Substitutions in a nanobody against an actinomycete alpha/beta hydrolase

A tryptophan on a helix marks the site studied here, a patch of helices and loops on an alpha/beta hydrolase family protein from Actinomycetes. All structures and binding outcomes were estimated by computation, and none was measured.

Target sequence: MGAPATEWFVSTFFREVHTYLRGYDGSARFRVRARIAEAVAARRPDIVMAHSLGSVATYEALWAYPHLKVDLLITLGSPLALPHAVFDRLEPAPVNGRGRRPPGVKQWVNLADPGDLVAIPPGGVEATFDGVDTDRSGSVAIHTFDFHLVANYLASPRVADLLGPGLA

Starting nanobody: QVQLQESGGGLVQPGGSLRLSCTASESLYRISIMGWYRQISGKERELVARIYFGISSTDYSDSVKGRFTITRDNTKNTVYLQMNSLKRGDTAVYYCNAEKLKGYSTEEIWGQGTQVTVSS

This is the structural model for those sequences.
Amino acid sequence: MGAPATEWFVSTFFREVHTYLRGYDGSARFRVRARIAEAVAARRPDIVMAHSLGSVATYEALWAYPHLKVDLLITLGSPLALPHAVFDRLEPAPVNGRGRRPPGVKQWVNLADPGDLVAIPPGGVEATFDGVDTDRSGSVAIHTFDFHLVANYLASPRVADLLGPGLA
Amino acid sequence: QVQLQESGGGLVQPGGSLRLSCTASESLYRISIMGWYRQISGKERELVARIYFGISSTDYSDSVKGRFTITRDNTKNTVYLQMNSLKRGDTAVYYCNAEKLKGYSTEEIWGQGTQVTVSS
């Protein structure tokens, strides 16, 4: 058996989605995307897990740097499909109401707890983005008080199944 | 619309050096990939060097590797090509290029070009 898949986790670095999206004048938005791209280029991970705002920044970074390759992108608690505030402000902009998997991403799985108030609408990412793996995407039960906390997503059986038996 | 302005071309002797500059009309934060191409008379335009915004990755054609260096200055919206140990075969029009996303496609933007002549 070969070496375990290389994994890299991107968690939200910013407290608020609108602060990231307001970086239109070359502020935090572009610097965050560049940081993510540099880390992917240096680490060359097979799997990238991106939570909350980190999923938005990672999506945009992988579009801005299409030479970067990732075998599996897992988005957790993602606001990517949130109408107006996120979806309609993405770079690149959606075309005909549809987002699209970045060209360097082989597979994209999206997971969200139905009670996660950031991941709105439920099922929205797989419904509005082309190239999301609809068979493996969907709801995950986080069985805790805080439906958005990244630790609860990482403890879930669905994430463990996606990462395979080598992760523990 | 992004516009690119090259400068720094000229006449130089073999073994000499030149530095090309390319200034973008808007912030480099919106331009993922910039680079230099050249067109040797009678040939197709070819890649010389490429740099990616915000990360360390660079690409060089084999013919210039070790002699040319691409760098950028984010505060001046400028990309540079330092050209050392120039050879007569480096004589060409050098074009600055930017690749910018438009929807899910790449739009290429070209400067007007600057002549580099390596001659005794």

Residues are numbered sequentially along each chain, without an antibody numbering scheme. Each design altered the parent, meaning the best nanobody up to that point.

1. R30E+G54A changed Arg30 in CDR1, which formed a salt bridge with target Glu91, and Gly54 in CDR2, which grazed target Ala34 and Tyr65. Predicted binding went down. Glu30 found no stable partner, possibly because like charges repel, and Ala54 added little, although binder Ile33 reached target Pro66.

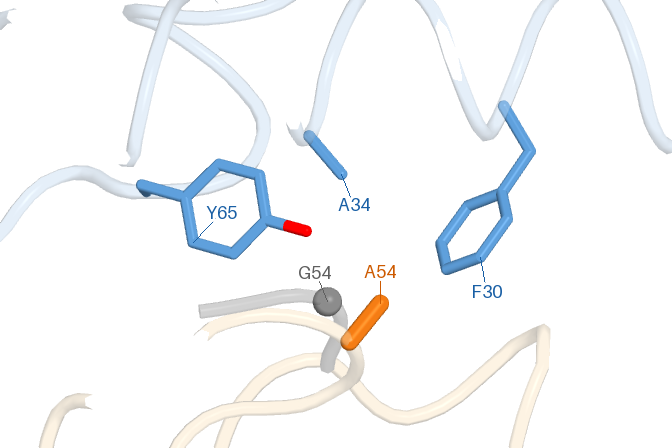
G54A near target Phe30, Ala34 and Tyr65, with the old side chain gray, the new one orange and target residues blue. Dashes in these pictures mark polar contacts in a single prediction; only those that persist from model to model count as bonds in the text.

2. S32L+S57N replaced Ser32 in CDR1, hydrogen-bonded to the backbone of target Ala64, and Ser57 in CDR2, which brushed target Ala41 and His67. In predicted binding, this was a step backward. The complex could not be modelled reliably, so crowding by leucine remained only a conjecture.

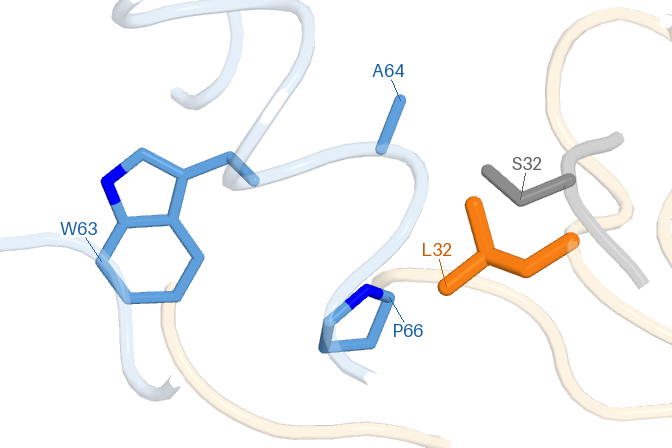
S32L beside target Trp63, Ala64 and Pro66.

3. S57D+Y104F altered Ser57 and CDR3's Tyr104, which lay against target Trp63, Pro92, Val95, Gly99 and Arg100 and hydrogen-bonded to the Arg98 and Arg100 backbone. Modelled engagement intensified, and this design became the parent. Phe104 kept the packing without those bonds, suggesting that the hydroxyl was dispensable. Asp57 gained a plausibly helpful hydrogen bond to target His67, and binder Ile33 settled against target Pro66.

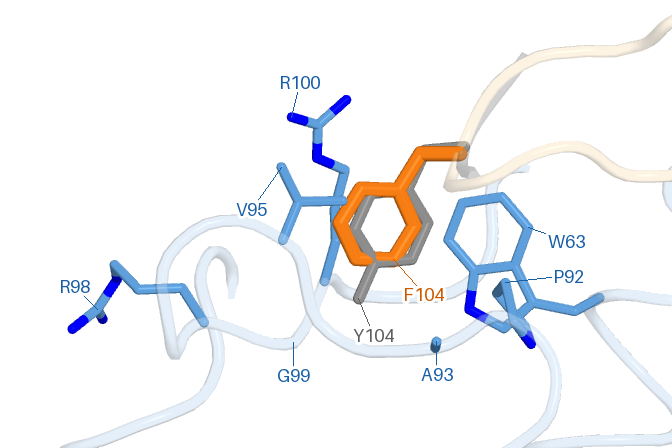
Y104F among target Trp63, Pro92, Val95 and Arg100.

4. S56L+F104L changed Ser56, hydrogen-bonded to target Glu38, and Phe104, nestled among target Trp63 and its neighbours. The prediction was a large loss for binding. Leu56 merely leaned on the carboxylate, while Leu104 kept the ring's partners and added a backbone bond to target Arg100. The lost bonds to Glu38 or the smaller surface at 104 could have been responsible.

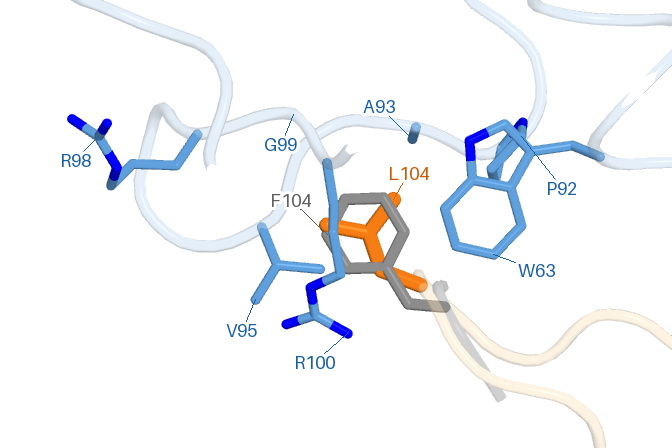
F104L among target Trp63, Pro92, Val95 and Arg100.

5. Y52F+I55T involved Tyr52, resting on target Tyr65 and His67, and Ile55, spanning target Ala34, Ala37, Glu38 and Tyr65. Predicted affinity was sharply lowered. Both positions lost Tyr65, Thr55 also left Ala34 and Glu38, and binder Arg30 lost its salt bridge. A new hydrogen bond from Thr55 to target His67 apparently could not replace the nonpolar packing.

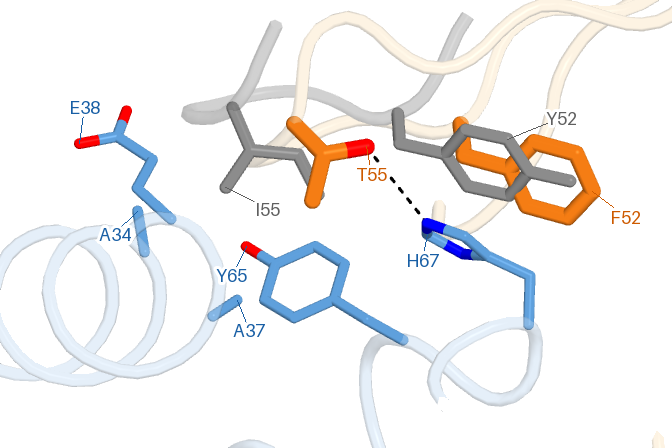
Y52F+I55T facing target Ala34, Ala37, Glu38, Tyr65 and His67.

6. G54Q+D57N replaced Gly54, just within reach of target Ala34 and Tyr65, and Asp57, bonded to target His67. The pair appeared to impair binding in the model. Gln54 made only glancing contacts, and Asn57, though shaped like aspartate, lost the hydrogen bond, a possible cause of the decline.

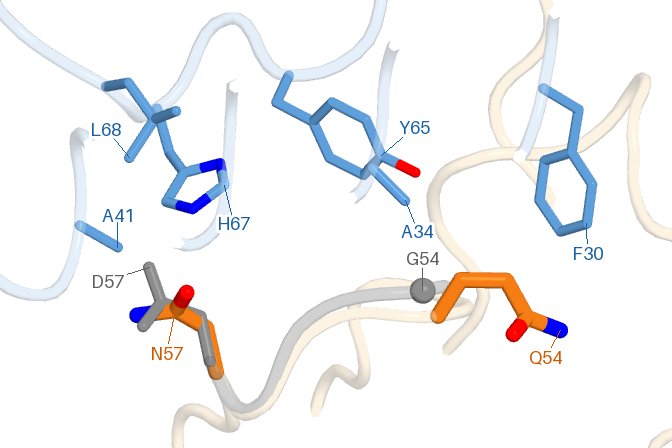
G54Q+D57N near target Phe30, Ala34, Ala41, Tyr65 and His67.

7. Y52N+L101H exchanged Tyr52, against target Tyr65 and His67, and CDR3's Leu101, against target Trp63 and Pro92. With these applied, predicted binding fell steeply. No dependable arrangement emerged, but smaller or more polar side chains might have covered these surfaces poorly.

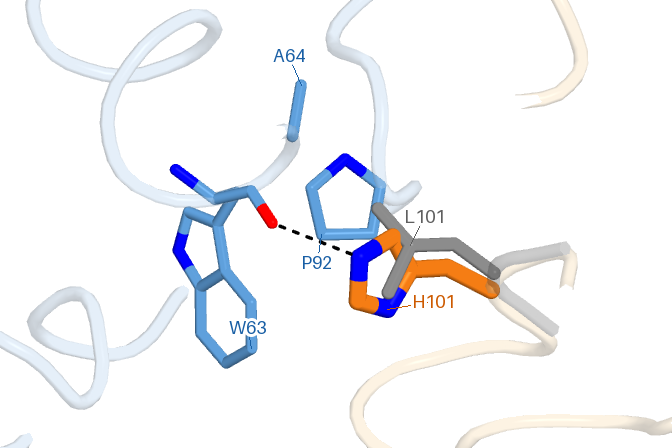
L101H beside target Trp63, Ala64 and Pro92.

8. Y52H+L101F put different rings at the same two contact positions. For predicted binding, this was a long step backward. The nanobody's placement was again uncertain. Rings alone evidently did not suffice, though neither substitution could be blamed individually.

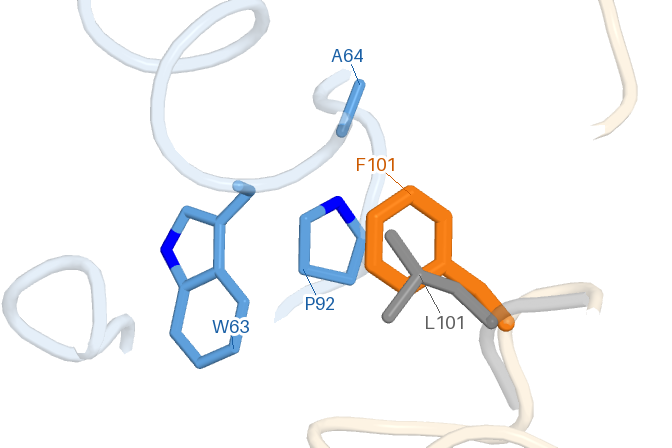
L101F beside target Trp63, Ala64 and Pro92.

9. I33A+D57T changed Ile33, which touched target Pro66, and Asp57, the partner of target His67. Modelled engagement faded. Ala33 made no lasting contact and Thr57 only skimmed target Ala41, so the loss of either interaction could have mattered.

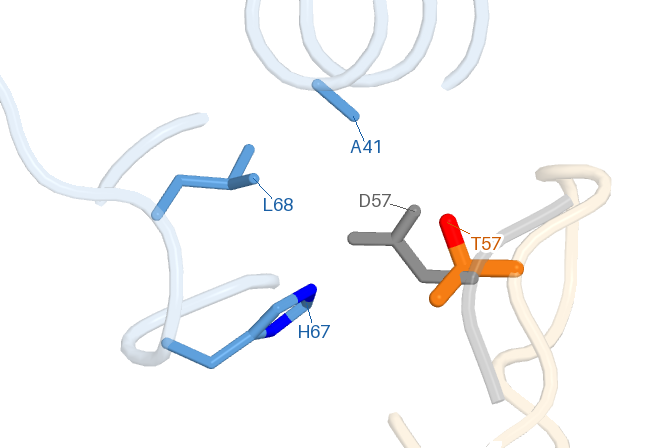
D57T near target Ala41, His67 and Leu68.

10. Y29F+S32P altered two CDR1 residues: Tyr29, lying on target Ser27 and Phe30, and Ser32, now against target Ala64 and Tyr65. The result was a predicted gain for binding, giving a new parent. Phe29 kept its partners, Pro32 retained Tyr65, and binder Phe53 reached target Ala34. Proline may have steadied the loop. Binder Arg30 lost its salt bridge to target Glu91, which therefore seemed inessential.

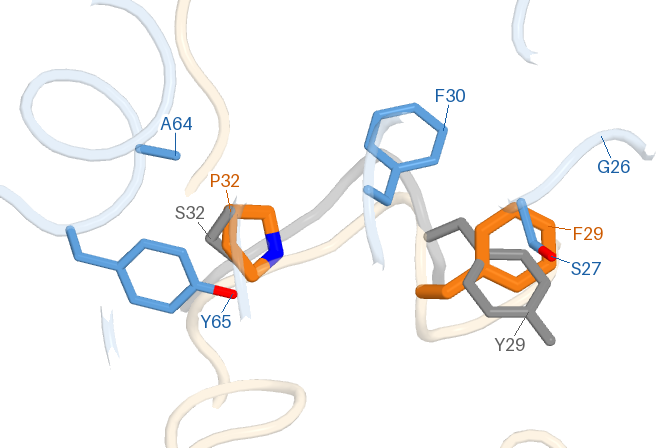
Y29F+S32P near target Ser27, Phe30, Ala64 and Tyr65.

11. G54K+G103D added charges at two glycines, Gly54 at the edge of target Ala34 and Glu38, and Gly103 at the edge of target Pro92. Computed affinity was greatly lowered. Lys54 met target Ala34 as binder Phe53 lost it, and Asp103 met target Val95. Charged groups probably suited these nonpolar partners poorly, or the loops needed glycine's flexibility.

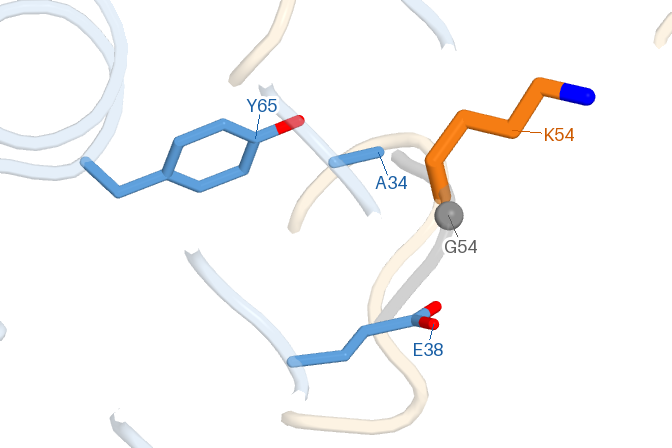
G54K near target Ala34, Glu38 and Tyr65.

12. F53L+G54N replaced Phe53, which touched target Ala34 and bonded through its backbone to target Tyr65, and the lightly engaged Gly54. The model indicated impaired binding. Leu53 kept only the backbone bond, Asn54 contributed little, and binder Phe29 lost target Ser27. Every replacement of Gly54 had accompanied a decline, hinting that the loop preferred no side chain there.

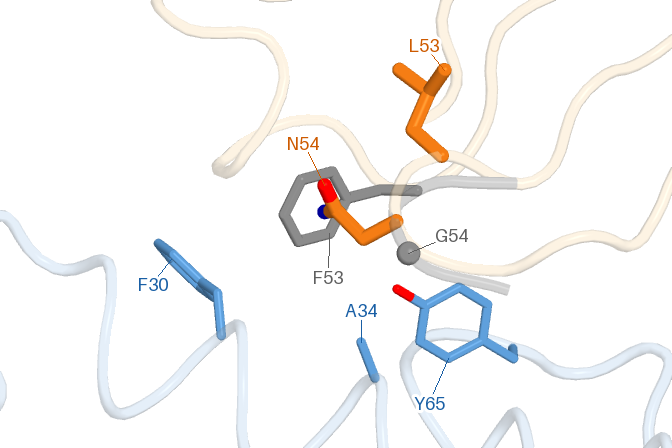
F53L+G54N near target Phe30, Ala34 and Tyr65.

13. F53G+T106Y removed the Phe53 ring from target Ala34 and enlarged CDR3's Thr106, which had no consistent target partner. Predicted binding went up, and this design became the parent. Gly53 preserved the backbone bond to target Tyr65, though binder Arg30 lost a contact with target Phe30. Tyr106 lay against target Trp63, Pro66 and Pro103 and hydrogen-bonded to the Trp63 backbone. Tyrosine stacks well on proline and tryptophan, making this the likelier source of the gain, although it was not tested alone.

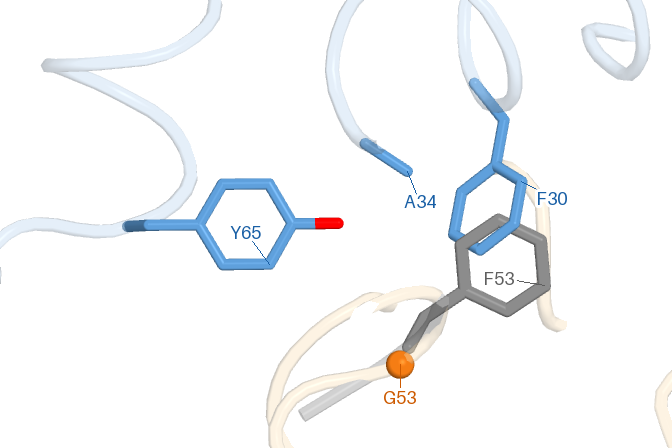
F53G near target Phe30, Ala34 and Tyr65.

14. R30F+D57T changed Arg30, now hydrogen-bonded to the backbone of target Tyr24, and Asp57, which held target His67 and now also formed a salt bridge with target Arg44. In predicted binding, this was a major step backward. The new phenylalanine took over target Gly26 from binder Phe29, while Thr57 only brushed target Ala41 and His67. Losing the polar links probably cost more than the ring supplied.

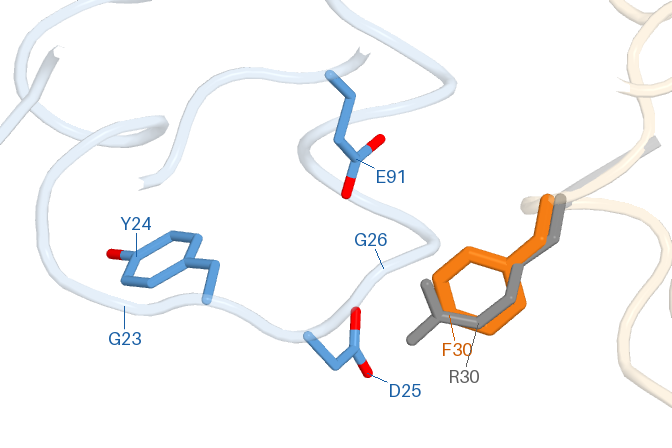
R30F near target Tyr24, Gly26 and Glu91.

15. S27N+F29V altered binder Ser27, which grazed target Asp25, and Phe29, which covered target Gly26, Ser27 and Phe30. Modelled engagement remained about steady, and the parent was kept. Asn27 had no regular partner, but Val29 still touched target Phe30, as binder Arg30 now did too. A smaller nonpolar residue thus seemed adequate at 29.

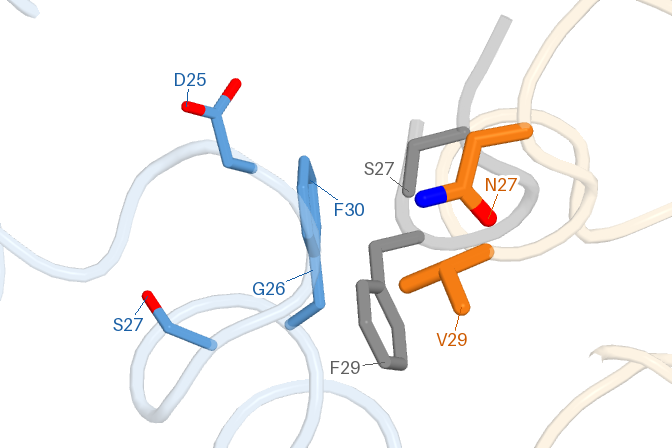
S27N+F29V near target Asp25, Gly26, Ser27 and Phe30.

16. F29Y+D57Q restored a hydroxyl to the ring beside target Phe30 and replaced Asp57, linked to target Arg44 and His67. The prediction was essentially no change in binding, so the parent stayed. Tyr29 kept the same partners, and Gln57 retained the His67 bond without the salt bridge. That bond, absent with asparagine and threonine, may have mattered more than charge.

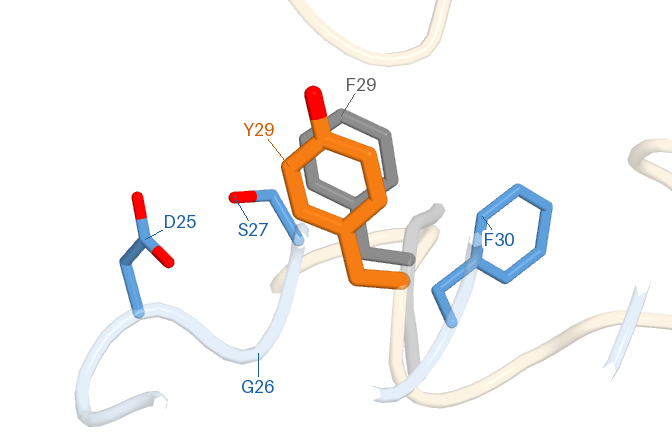
F29Y beside target Gly26, Ser27 and Phe30.

17. F29S+G103W shrank Phe29, which lay over target Gly26, Ser27 and Phe30, and enlarged Gly103, at the margin of target Pro92. Predicted affinity was markedly lowered. Ser29 scarcely reached target Phe30, while Trp103 met target Ala93 and Val95. Lost packing at 29 or a distorted CDR3 could have explained the drop.

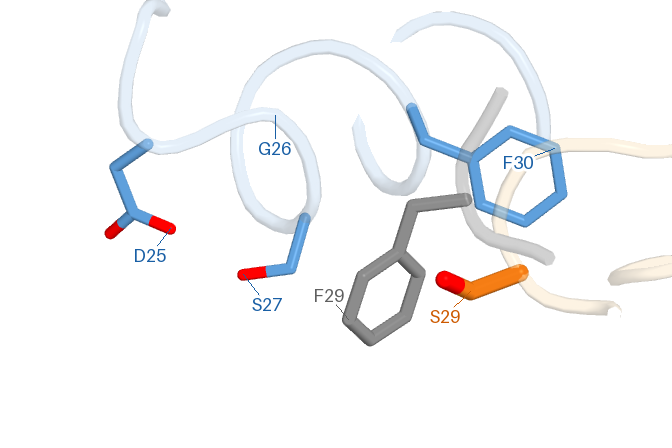
F29S beside target Gly26, Ser27 and Phe30.

Design 13 was the best overall, carrying Y29F+S32P+F53G+S57D+Y104F+T106Y. Its interface was modelled with confidence, and its predicted binding far exceeded that of the starting nanobody.

Final nanobody: QVQLQESGGGLVQPGGSLRLSCTASESLFRIPIMGWYRQISGKERELVARIYGGISDTDYSDSVKGRFTITRDNTKNTVYLQMNSLKRGDTAVYYCNAEKLKGFSYEEIWGQGTQVTVSS

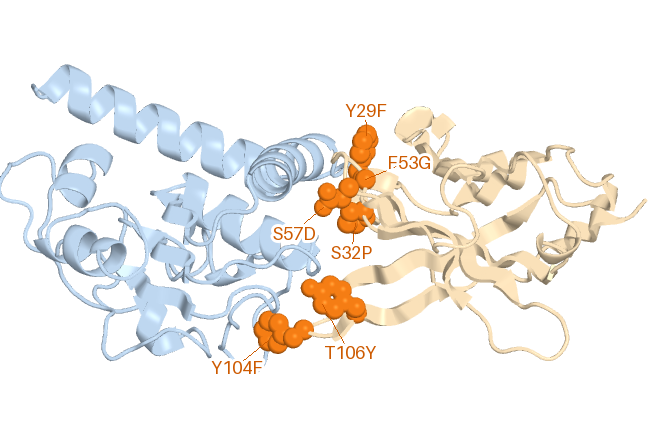
The final complex, with the target pale blue, the nanobody pale orange and side chains that differ from the start as orange spheres.

Because substitutions came in pairs, preferences at single positions remain inferences. The predictions favored surrounding target Trp63 with CDR3's Leu101, Phe104 and Tyr106, whose side chains also covered nearby prolines. In CDR2 they favored Tyr52 and Ile55 against target Tyr65, a backbone bond from position 53 to that tyrosine, Ser56 bonded to target Glu38, and aspartate or glutamine at 57 bonded to target His67. In CDR1 they favored an aromatic residue or valine at 29 against target Phe30, together with Arg30, Pro32 and Ile33.

The predictions disfavored designs that replaced Gly54 or Gly103, disturbed Tyr52 or Leu101, or gave up the hydrogen bonds to target Glu38 and His67. Extra contacts offered no guarantee, since several designs that gained them were still predicted to bind less well.